User: Which surface does this nanobody cover on its target, an adenylate cyclase from Burkholderiaceae?

Target sequence, possibly a single domain: MGIEREIKLALPASQHNDAARFFTERTGREGTSIALANVYFDTPELMLAKAKSALRLRRTPQQWLQTYKTVGQSKAGLHSRFEWEMPVAGEALDVDAILNACGDEHARDALRQAAPELIAVFRTDFTRVYWDIEHDGAMIEAALDLGEVSAEVDGETRKTAISEVELELKSGDESALSTLSAELRGAFPDLDPDDVSKAERGYRLRAQTRDDSTGAAK

Starting nanobody: QVQLVESGGGLVQPGGSLRLSCAASGFTFSLYGMSWVRQAPGEGFEWVSSIYPDGSIDDGDSAKGRFTTSRDDAKNTLYLQMSNLQPEDTGVYYCATVLRRGGGMRFESWGQGTQVTVSS

In silico complex, binder last:
């Protein structure tokens, strides 16, 4: 059983251009820019969140993808999780396709129980600029994400920013993520590990009170 | 540019056999995991089987005991040998590249599919 491995760092919005330059200079190539629109699904009782899982439907420029993953351990920005991701034939979730492919019994049972009552619970909408990087014999995708998390709660839209760097291990040793992260943080001293996933930010946004999340935005 | 072209589908009677092929180009075939996925009329995708560069094979419930997945890296070709076909096996069969993600899978490149019809 393998684990998806990535490091996430909080990146101030003002530093996105400098970070892009860092990766462009390192690779000799401009990053590839794509728009990603995501809807996350859970039950009204938040059964998937309680099972440390997340379910989303993602629109890319080419296709609709569904993704089911556990929100695994996170330490110093390193995220470990199990992931099931496949295209959908239509523009809606196909939970049975995930259940067919899901080999982990705990994750499968949680999704099966939630499936009849799934509702949209929040969105993430962001632009990703990414590079494929060879580092210490590993292949790593570096991604700069800029956009927002939004949730409809009690007739109001709540929003918070997405502004981050993700380093995802595609092949090779996990130590390469750590060394690349250290190089990046040396170049950008204010860049901090971010132990909070986009999904967790969405659930936190839903749980916030009006005064806590946006001040007196109303 | 990744290309995956399935072939070998057709009409067969219940209990019959078919061998599907997927011709791959535009990438180093031997380094990628490969999968068969099918879609019955009016339904979503169903994962059938995966075979990885190390030779390991994962079979979905529909494949166990009846379908055999293999690859020929010298010919850049993925195969699915299907036996004892039943009407429930009717559908479009797709070839895809796949990454193993823990106990899960991420399907990336996708072929056009080949039609398999099982009827008397």
């Amino acid at each position: 059983m393998g684990i998806e491995r990535e490091i996430k760092l909080a990146l101030p919005a003002s530093q996105h251009n400098d970070a892009a330059r860092f990766f462009t200079e390192r690779t000799g190539r401009e990053g590839t820019s794509i728009a990603l629109a995501n809807v996350y699904f859970d039950t009204p009782e938040l059964m998937l969140a309680k099972a440390k899982s997340a379910l989303r439907l993602r629109r890319t420029p080419q296709q609709w993808l569904q993704t089911y993953k556990t929100v695994g351990q996170s330490k110093a920005g390193l995220h470990s999780r199990f992931e099931w991701e496949m295209p959908v034939a239509g523009e809606a979730l196909d939970v049975d396709a995930i259940l067919n492919a899901c080999g982990d019994e705990h994750a499968r049972d949680a999704l099966r129980q939630a499936a009849p009552e799934l509702i949209a619970v929040f969105r993430t909408d962001f632009t990703r600029v990414y590079w494929d990087i060879e580092h210490d014999g590993a292949m790593i995708e570096a991604a700069l994400d800029l956009g927002e998390v939004s949730a409809e709660v009690d007739g109001e839209t709540r929003k918070t920013a997405i502004s981050e760097v993700e380093l995802e291990l595609k092949s090779g040793d996990e130590s390469a993520l750590s060394t690349l992260s250290a190089e990046l943080r040396g170049a950008f001293p204010d860049l901090d590990p971010d132990d909070v996933s986009k999904a967790e930010r969405g659930y936190r946004l839903r749980a916030q009170t009006r005064d806590d999340s946006t001040g007196a935005a109303k | 540019q990744v290309q995956l072209v399935e072939s070998g589908g057709g009409l067969v009677q219940p209990g019959g056999s078919l061998r599907l092929s997927c011709a791959a180009s535009g990438f180093t075939f031997s380094l990628y995991g490969m999968s068969w996925v099918r879609q019955a009329p009016g339904e979503g995708f169903e994962w059938v089987s995966s075979i990885y560069p190390d030779g390991s094979i994962d079979d979905g419930d529909s494949a166990k005991g009846r379908f055999t997945t293999s690859r020929d890296d010298a010919k850049n070709t993925l195969y699915l040998q299907m036996s004892n076909l039943q009407p429930e096996d009717t559908g479009v069969y797709y070839c895809a590249t796949v990454l193993r993600r823990g106990g899960g899978m991420r399907f990336e490149s996708w072929g056009q599919g080949t039609q398999v019809t099982v009827s008397s």

Model: It covers the target strand running through Glu83, Trp84, Glu85, Met86 and Pro87, along with nearby Glu168, Lys170 and helical Ala101. The binder's CDR3 loop pairs backbone to backbone with that strand, flanked by aromatic framework residues. Numbering is sequential along each chain, with no antibody scheme. Every structure here is modelled, so each effect on binding is a prediction rather than a measurement.

User: Binder Gly103, in CDR3, grazes target Trp84. Is arginine in place of Gly103 enhancing, neutral or detrimental for affinity?

Model: Strongly detrimental, by prediction. The candidate has no reliable pose, so its contacts are unknown. The loop may need glycine's small size or flexibility. The starting design remains the reference, the best so far.

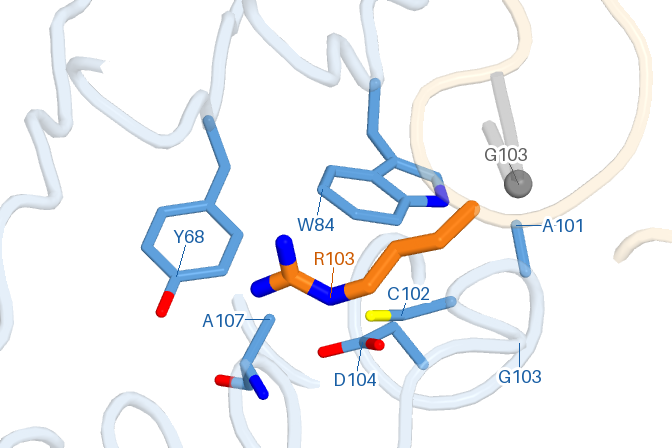
Arginine in place of Gly103, overlaid on the reference pose near target Trp84 and Ala101, with the old residue gray, the new orange and the target blue. Only one of the repeated predictions is pictured each time, with dashes for its possible hydrogen bonds; only those that persist from model to model count as bonds in the text.

User: Binder Arg106 forms salt bridges with target Glu83, Glu85 and Glu168, close to the target's positive Lys170. Does lysine in place of Arg106, with aspartate in place of Gly103, weaken binding?

Model: Yes, predicted binding is far weaker, and no convincing arrangement emerges. This candidate alone cannot show which mutation is responsible.

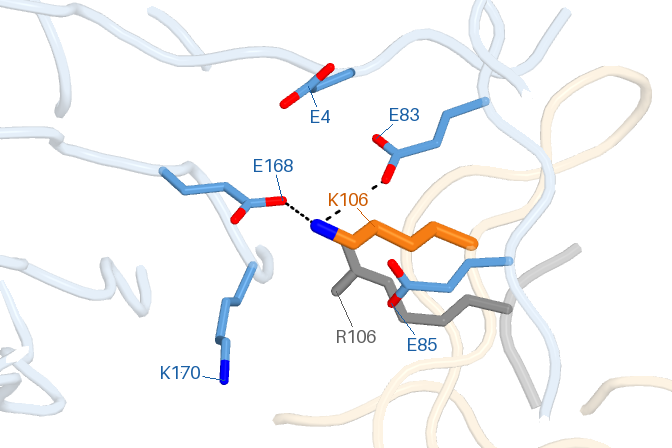
Lysine in place of Arg106, near target Glu83, Glu85 and Glu168.

User: Is leucine in place of Arg106, facing those same glutamates, harmful or helpful?

Model: Very harmful in the modelled complex, which has no dependable pose. Leucine cannot form salt bridges, so it probably leaves the acidic cluster short of a partner.

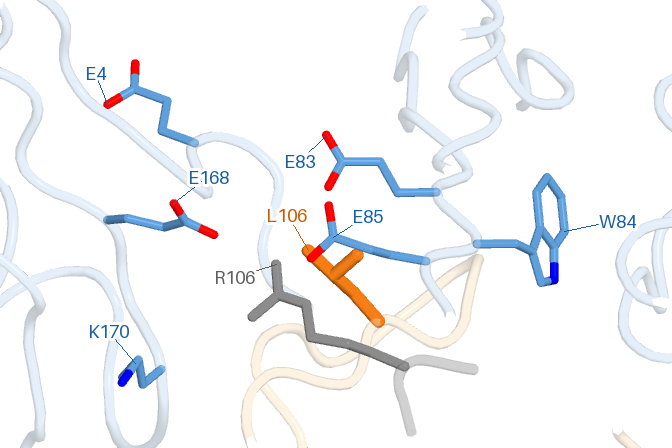
Leucine in place of Arg106, near target Glu83, Glu85 and Glu168.

User: Does lysine in place of Arg106, alone at that acidic cluster, make a better binder?

Model: Yes, it is predicted to, and this becomes the reference. Lys106 bridges to target Glu83 and Glu168 and rests against Glu85 without bridging it. In this model its charge is no longer close to target Lys170, though binder Glu108 now approaches the similarly charged target Glu168. Lysine may fit the site better, but the contacts do not settle why. The result also implicates aspartate at 103 in the earlier paired loss.

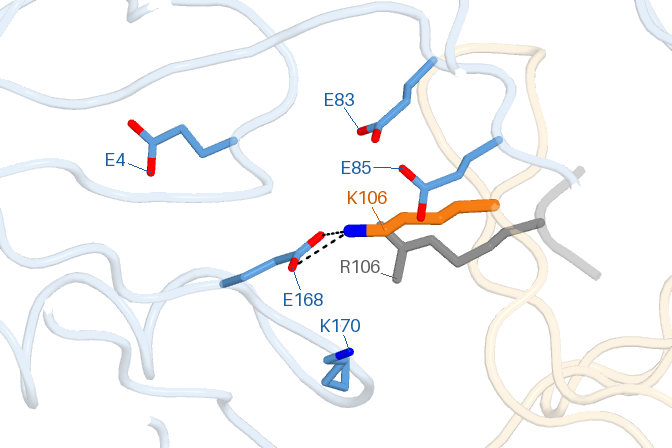
Lysine in place of Arg106, among target Glu83, Glu85, Glu168 and Lys170.

User: Binder Tyr32, in CDR1, lies against target Met139 and Lys170, while binder Met105 makes backbone hydrogen bonds with target Glu83 and Glu85. How would you classify phenylalanine in place of Tyr32 together with lysine in place of Met105?

Model: Enhancing, as computed, and both join Lys106 in the reference. Phe32 contacts target Lys170 and Ser171. Lys105 keeps the backbone bonds and leans on target Trp84, as binder Trp47 and Phe107 now do too. Fuller packing around that ring may explain the gain, but neither mutation can be credited separately.

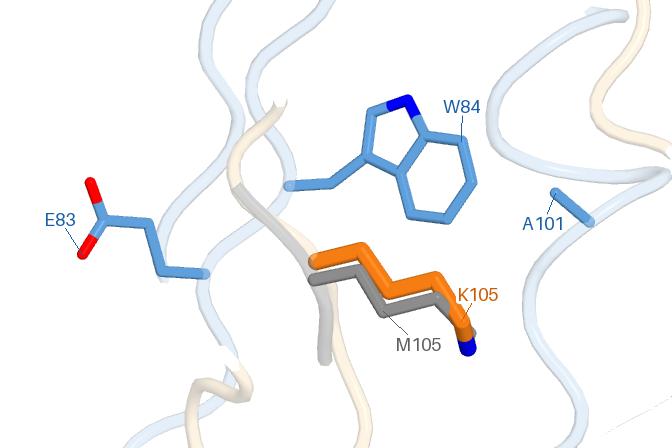
Lysine in place of Met105, beside target Glu83, Trp84 and Ala101.

User: Binder Arg101, in CDR3, bridges to target Glu83 and Glu168, hydrogen bonds to the target backbone at Glu83 and Leu169, and touches the target's like-charged Arg5. Binder Lys106 shares those glutamates and now sits near target Lys170. Do lysine in place of Arg101 and arginine in place of Lys106 weaken binding?

Model: Yes, the prediction is a far weaker binder, with no trustworthy pose. Net charge is unchanged, which suggests that it matters which side chain occupies each site.

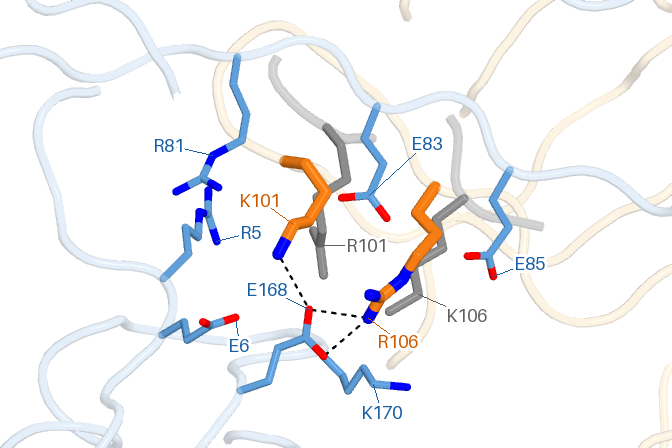
Lysine in place of Arg101 and arginine in place of Lys106, near target Arg5, Glu83, Glu85 and Glu168.

User: Is lysine in place of Arg101 by itself, at the same glutamates, harmful or helpful?

Model: Very harmful to predicted binding. Lys101 keeps the backbone bond with target Glu83 and the bridge to Glu168, but loses the Glu83 bridge and the Leu169 bond. Binder Val37 also loses contact with target Met86. Arginine's broad guanidinium group probably reaches more partners at once than lysine's amine can.

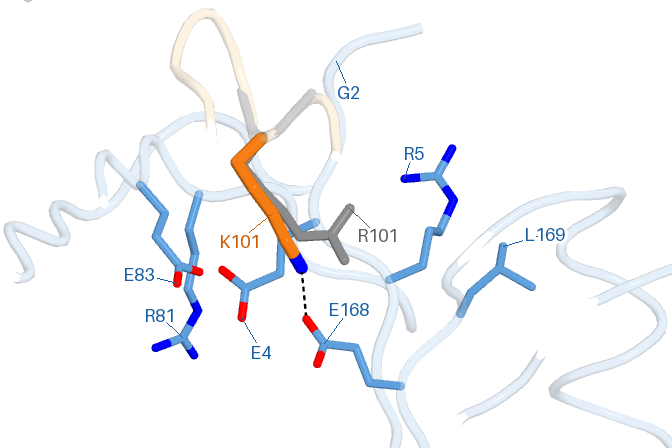
Lysine in place of Arg101, near target Glu83, Glu168 and Leu169.

User: Binder Gly103 now brushes target Phe82, and binder Glu108 forms a salt bridge with target Lys170 near Glu168. Do threonine in place of Gly103 and serine in place of Glu108 make a better binder?

Model: No, a much worse one is expected, and its placement is uncertain. Restricting the loop or removing the bridge could each contribute.

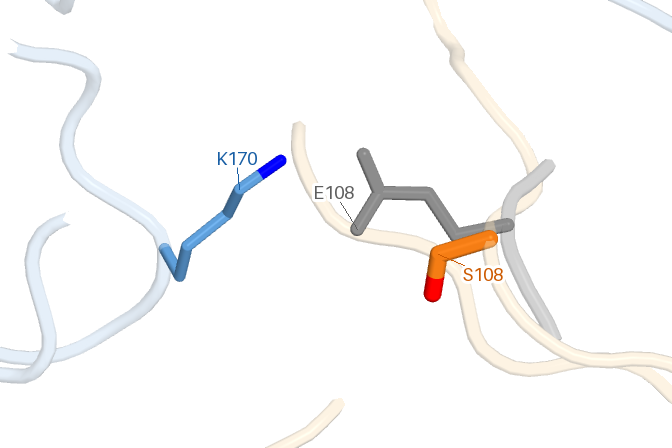
Serine in place of Glu108, overlaid on the reference pose beside target Lys170.

User: Binder Gly104 lightly touches target Phe82, Glu83 and Trp84. How would you classify serine in place of Gly104 plus histidine in place of the glutamate-bridging Arg101?

Model: Highly detrimental in the prediction, with no reliable contacts to read. Histidine is shorter than arginine and mostly uncharged, so it may miss the glutamates, although serine could also disturb the loop.

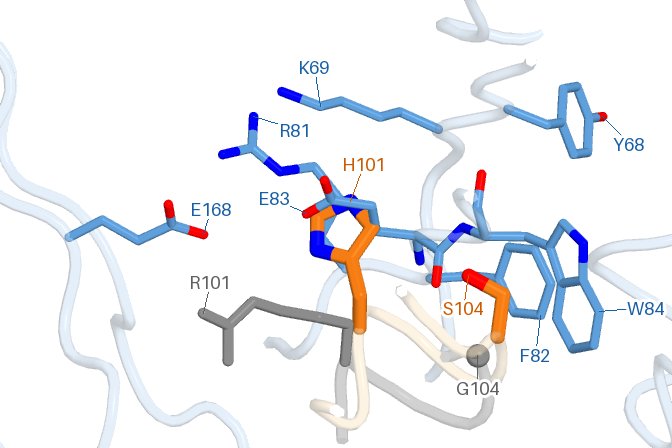
Histidine in place of Arg101 and serine in place of Gly104, overlaid on the reference pose near target Phe82, Glu83, Trp84 and Glu168.

User: Does serine in place of Lys106, which bridges to target Glu83 and Glu168, make a weaker binder?

Model: Yes, computed binding is far weaker, and the pose is unresolved. Polar serine fares poorly, as hydrophobic leucine does, suggesting that this site needs a long, positive side chain.

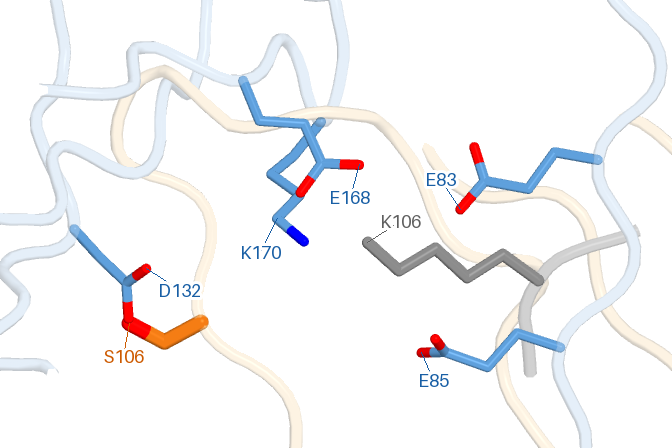
Serine in place of Lys106, overlaid on the reference pose near target Glu83, Glu85 and Glu168.

User: Binder Leu31, in CDR1, only skims target Ser171. Is tyrosine in place of Leu31, with leucine in place of Arg101 at the acidic cluster, harmful or helpful?

Model: It is predicted to be very harmful, leaving no credible pose. Losing arginine's charge and side-chain hydrogen bonds is a plausible cause, but tyrosine's own effect is unknown.

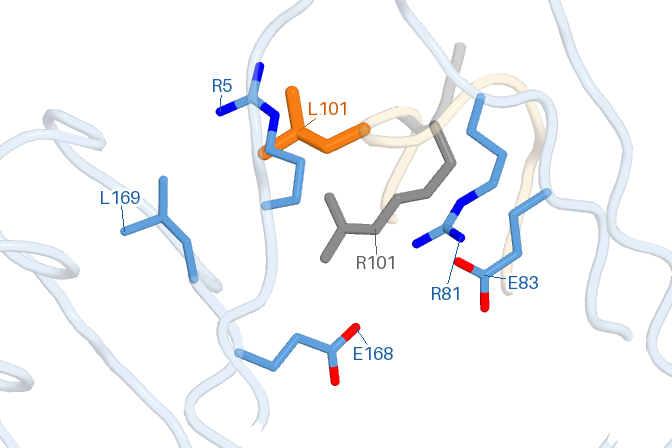
Leucine in place of Arg101, overlaid on the reference pose near target Glu83, Glu168 and Leu169.

User: Binder Gly102 has faint contact with target Ser80, Arg81 and Phe82. Does proline in place of Gly102 make a better binder?

Model: No, a far worse one by prediction, and it cannot be placed with confidence. Proline restricts the backbone and might pull neighboring Arg101 out of position.

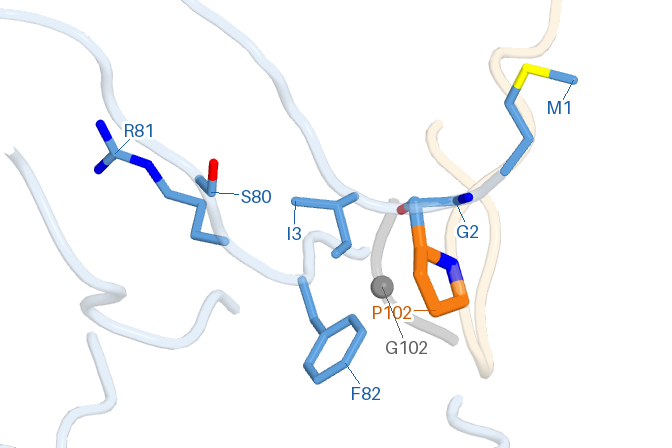
Proline in place of Gly102, near target Ser80, Arg81 and Phe82.

User: Is asparagine in place of Arg101, the partner of target Glu83, Glu168 and Leu169, enhancing, neutral or detrimental?

Model: Severely detrimental to modelled affinity. Asn101 hydrogen bonds to target Glu83 but forms no salt bridges. Binder Trp47 gains a backbone hydrogen bond to target Asn100, yet it and binder Lys105 come off target Trp84, and binder Val37 leaves target Met86. A short, neutral side chain apparently cannot hold the acidic cluster, and packing loosens elsewhere.

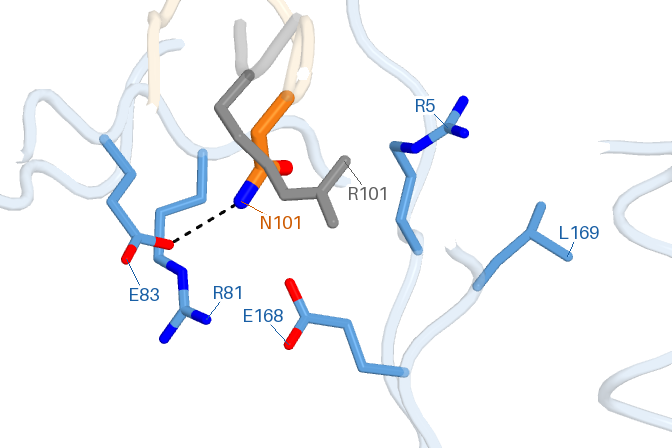
Asparagine in place of Arg101, near target Glu83, Glu168 and Leu169.

User: Does isoleucine in place of Gly103, which just reaches target Phe82, weaken binding?

Model: Yes, a large drop is predicted, without a dependable pose. Since glycine makes so little contact, the likely problem is crowding or backbone strain from the branched side chain.

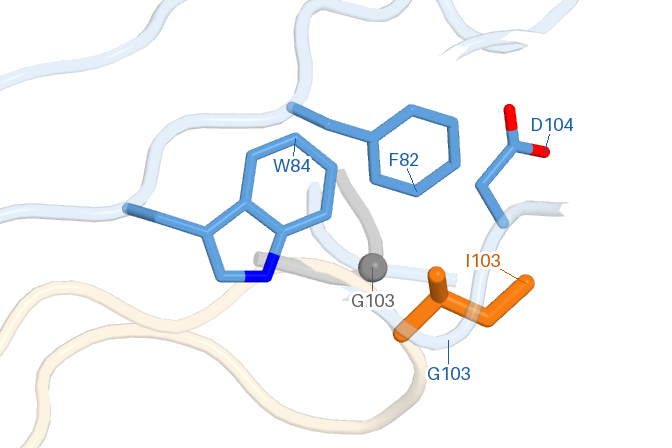
Isoleucine in place of Gly103, near target Phe82 and Trp84.

User: Is tyrosine in place of Gly103, by target Phe82, harmful or helpful alongside isoleucine in place of Glu108, the partner of target Lys170?

Model: The pair is computed to be very harmful, and its binding geometry is unclear. Isoleucine cannot keep the salt bridge, but replacements of Gly103 also fare badly on their own, so Glu108's importance stays uncertain.

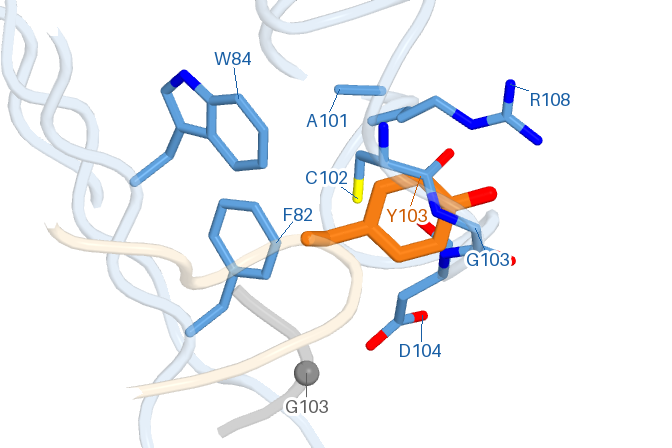
Tyrosine in place of Gly103, overlaid on the reference pose near target Phe82 and Trp84.

User: Which design comes out best overall?

Model: The one with phenylalanine in place of Tyr32, lysine in place of Met105 and lysine in place of Arg106. Its predicted binding is far better than the starting design's, with moderate confidence in the interface.

Final sequence: QVQLVESGGGLVQPGGSLRLSCAASGFTFSLFGMSWVRQAPGEGFEWVSSIYPDGSIDDGDSAKGRFTTSRDDAKNTLYLQMSNLQPEDTGVYYCATVLRRGGGKKFESWGQGTQVTVSS

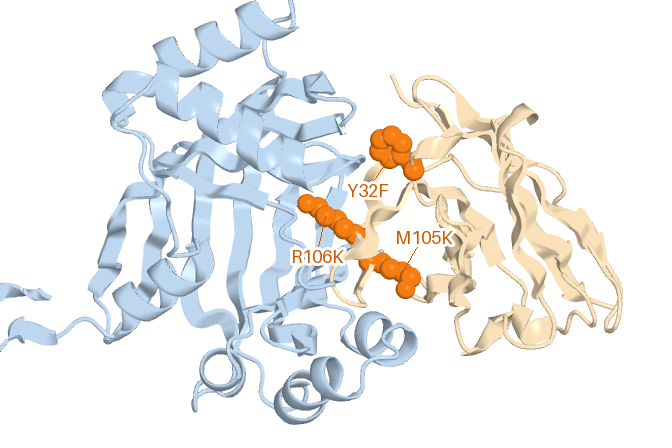
The whole final complex, with the target pale blue, the binder pale orange and the side chains that differ from the start as orange spheres.

User: What does this target want from a binder?

Model: The predictions favor a CDR3 whose backbone, at positions 101, 105 and 107, pairs with target Glu83 and Glu85 while long, positive side chains meet target Glu83 and Glu168. Binder position 101 prefers arginine, even over lysine, whereas 106 prefers lysine to arginine.

Around that core, binder Val37, Phe45, Trp47, Phe107 and Trp110 cover the target's nonpolar Trp84, Met86 and Pro87, though no candidate varies them. Binder Phe32 and Lys105 are favored as a pair, and Glu108 offers an opposite charge to target Lys170.

The predictions argue against neutral side chains at 101 or 106, proline at 102, and replacing Gly103. Those glycines make little contact, but they probably let the loop take the shape its charged neighbors need.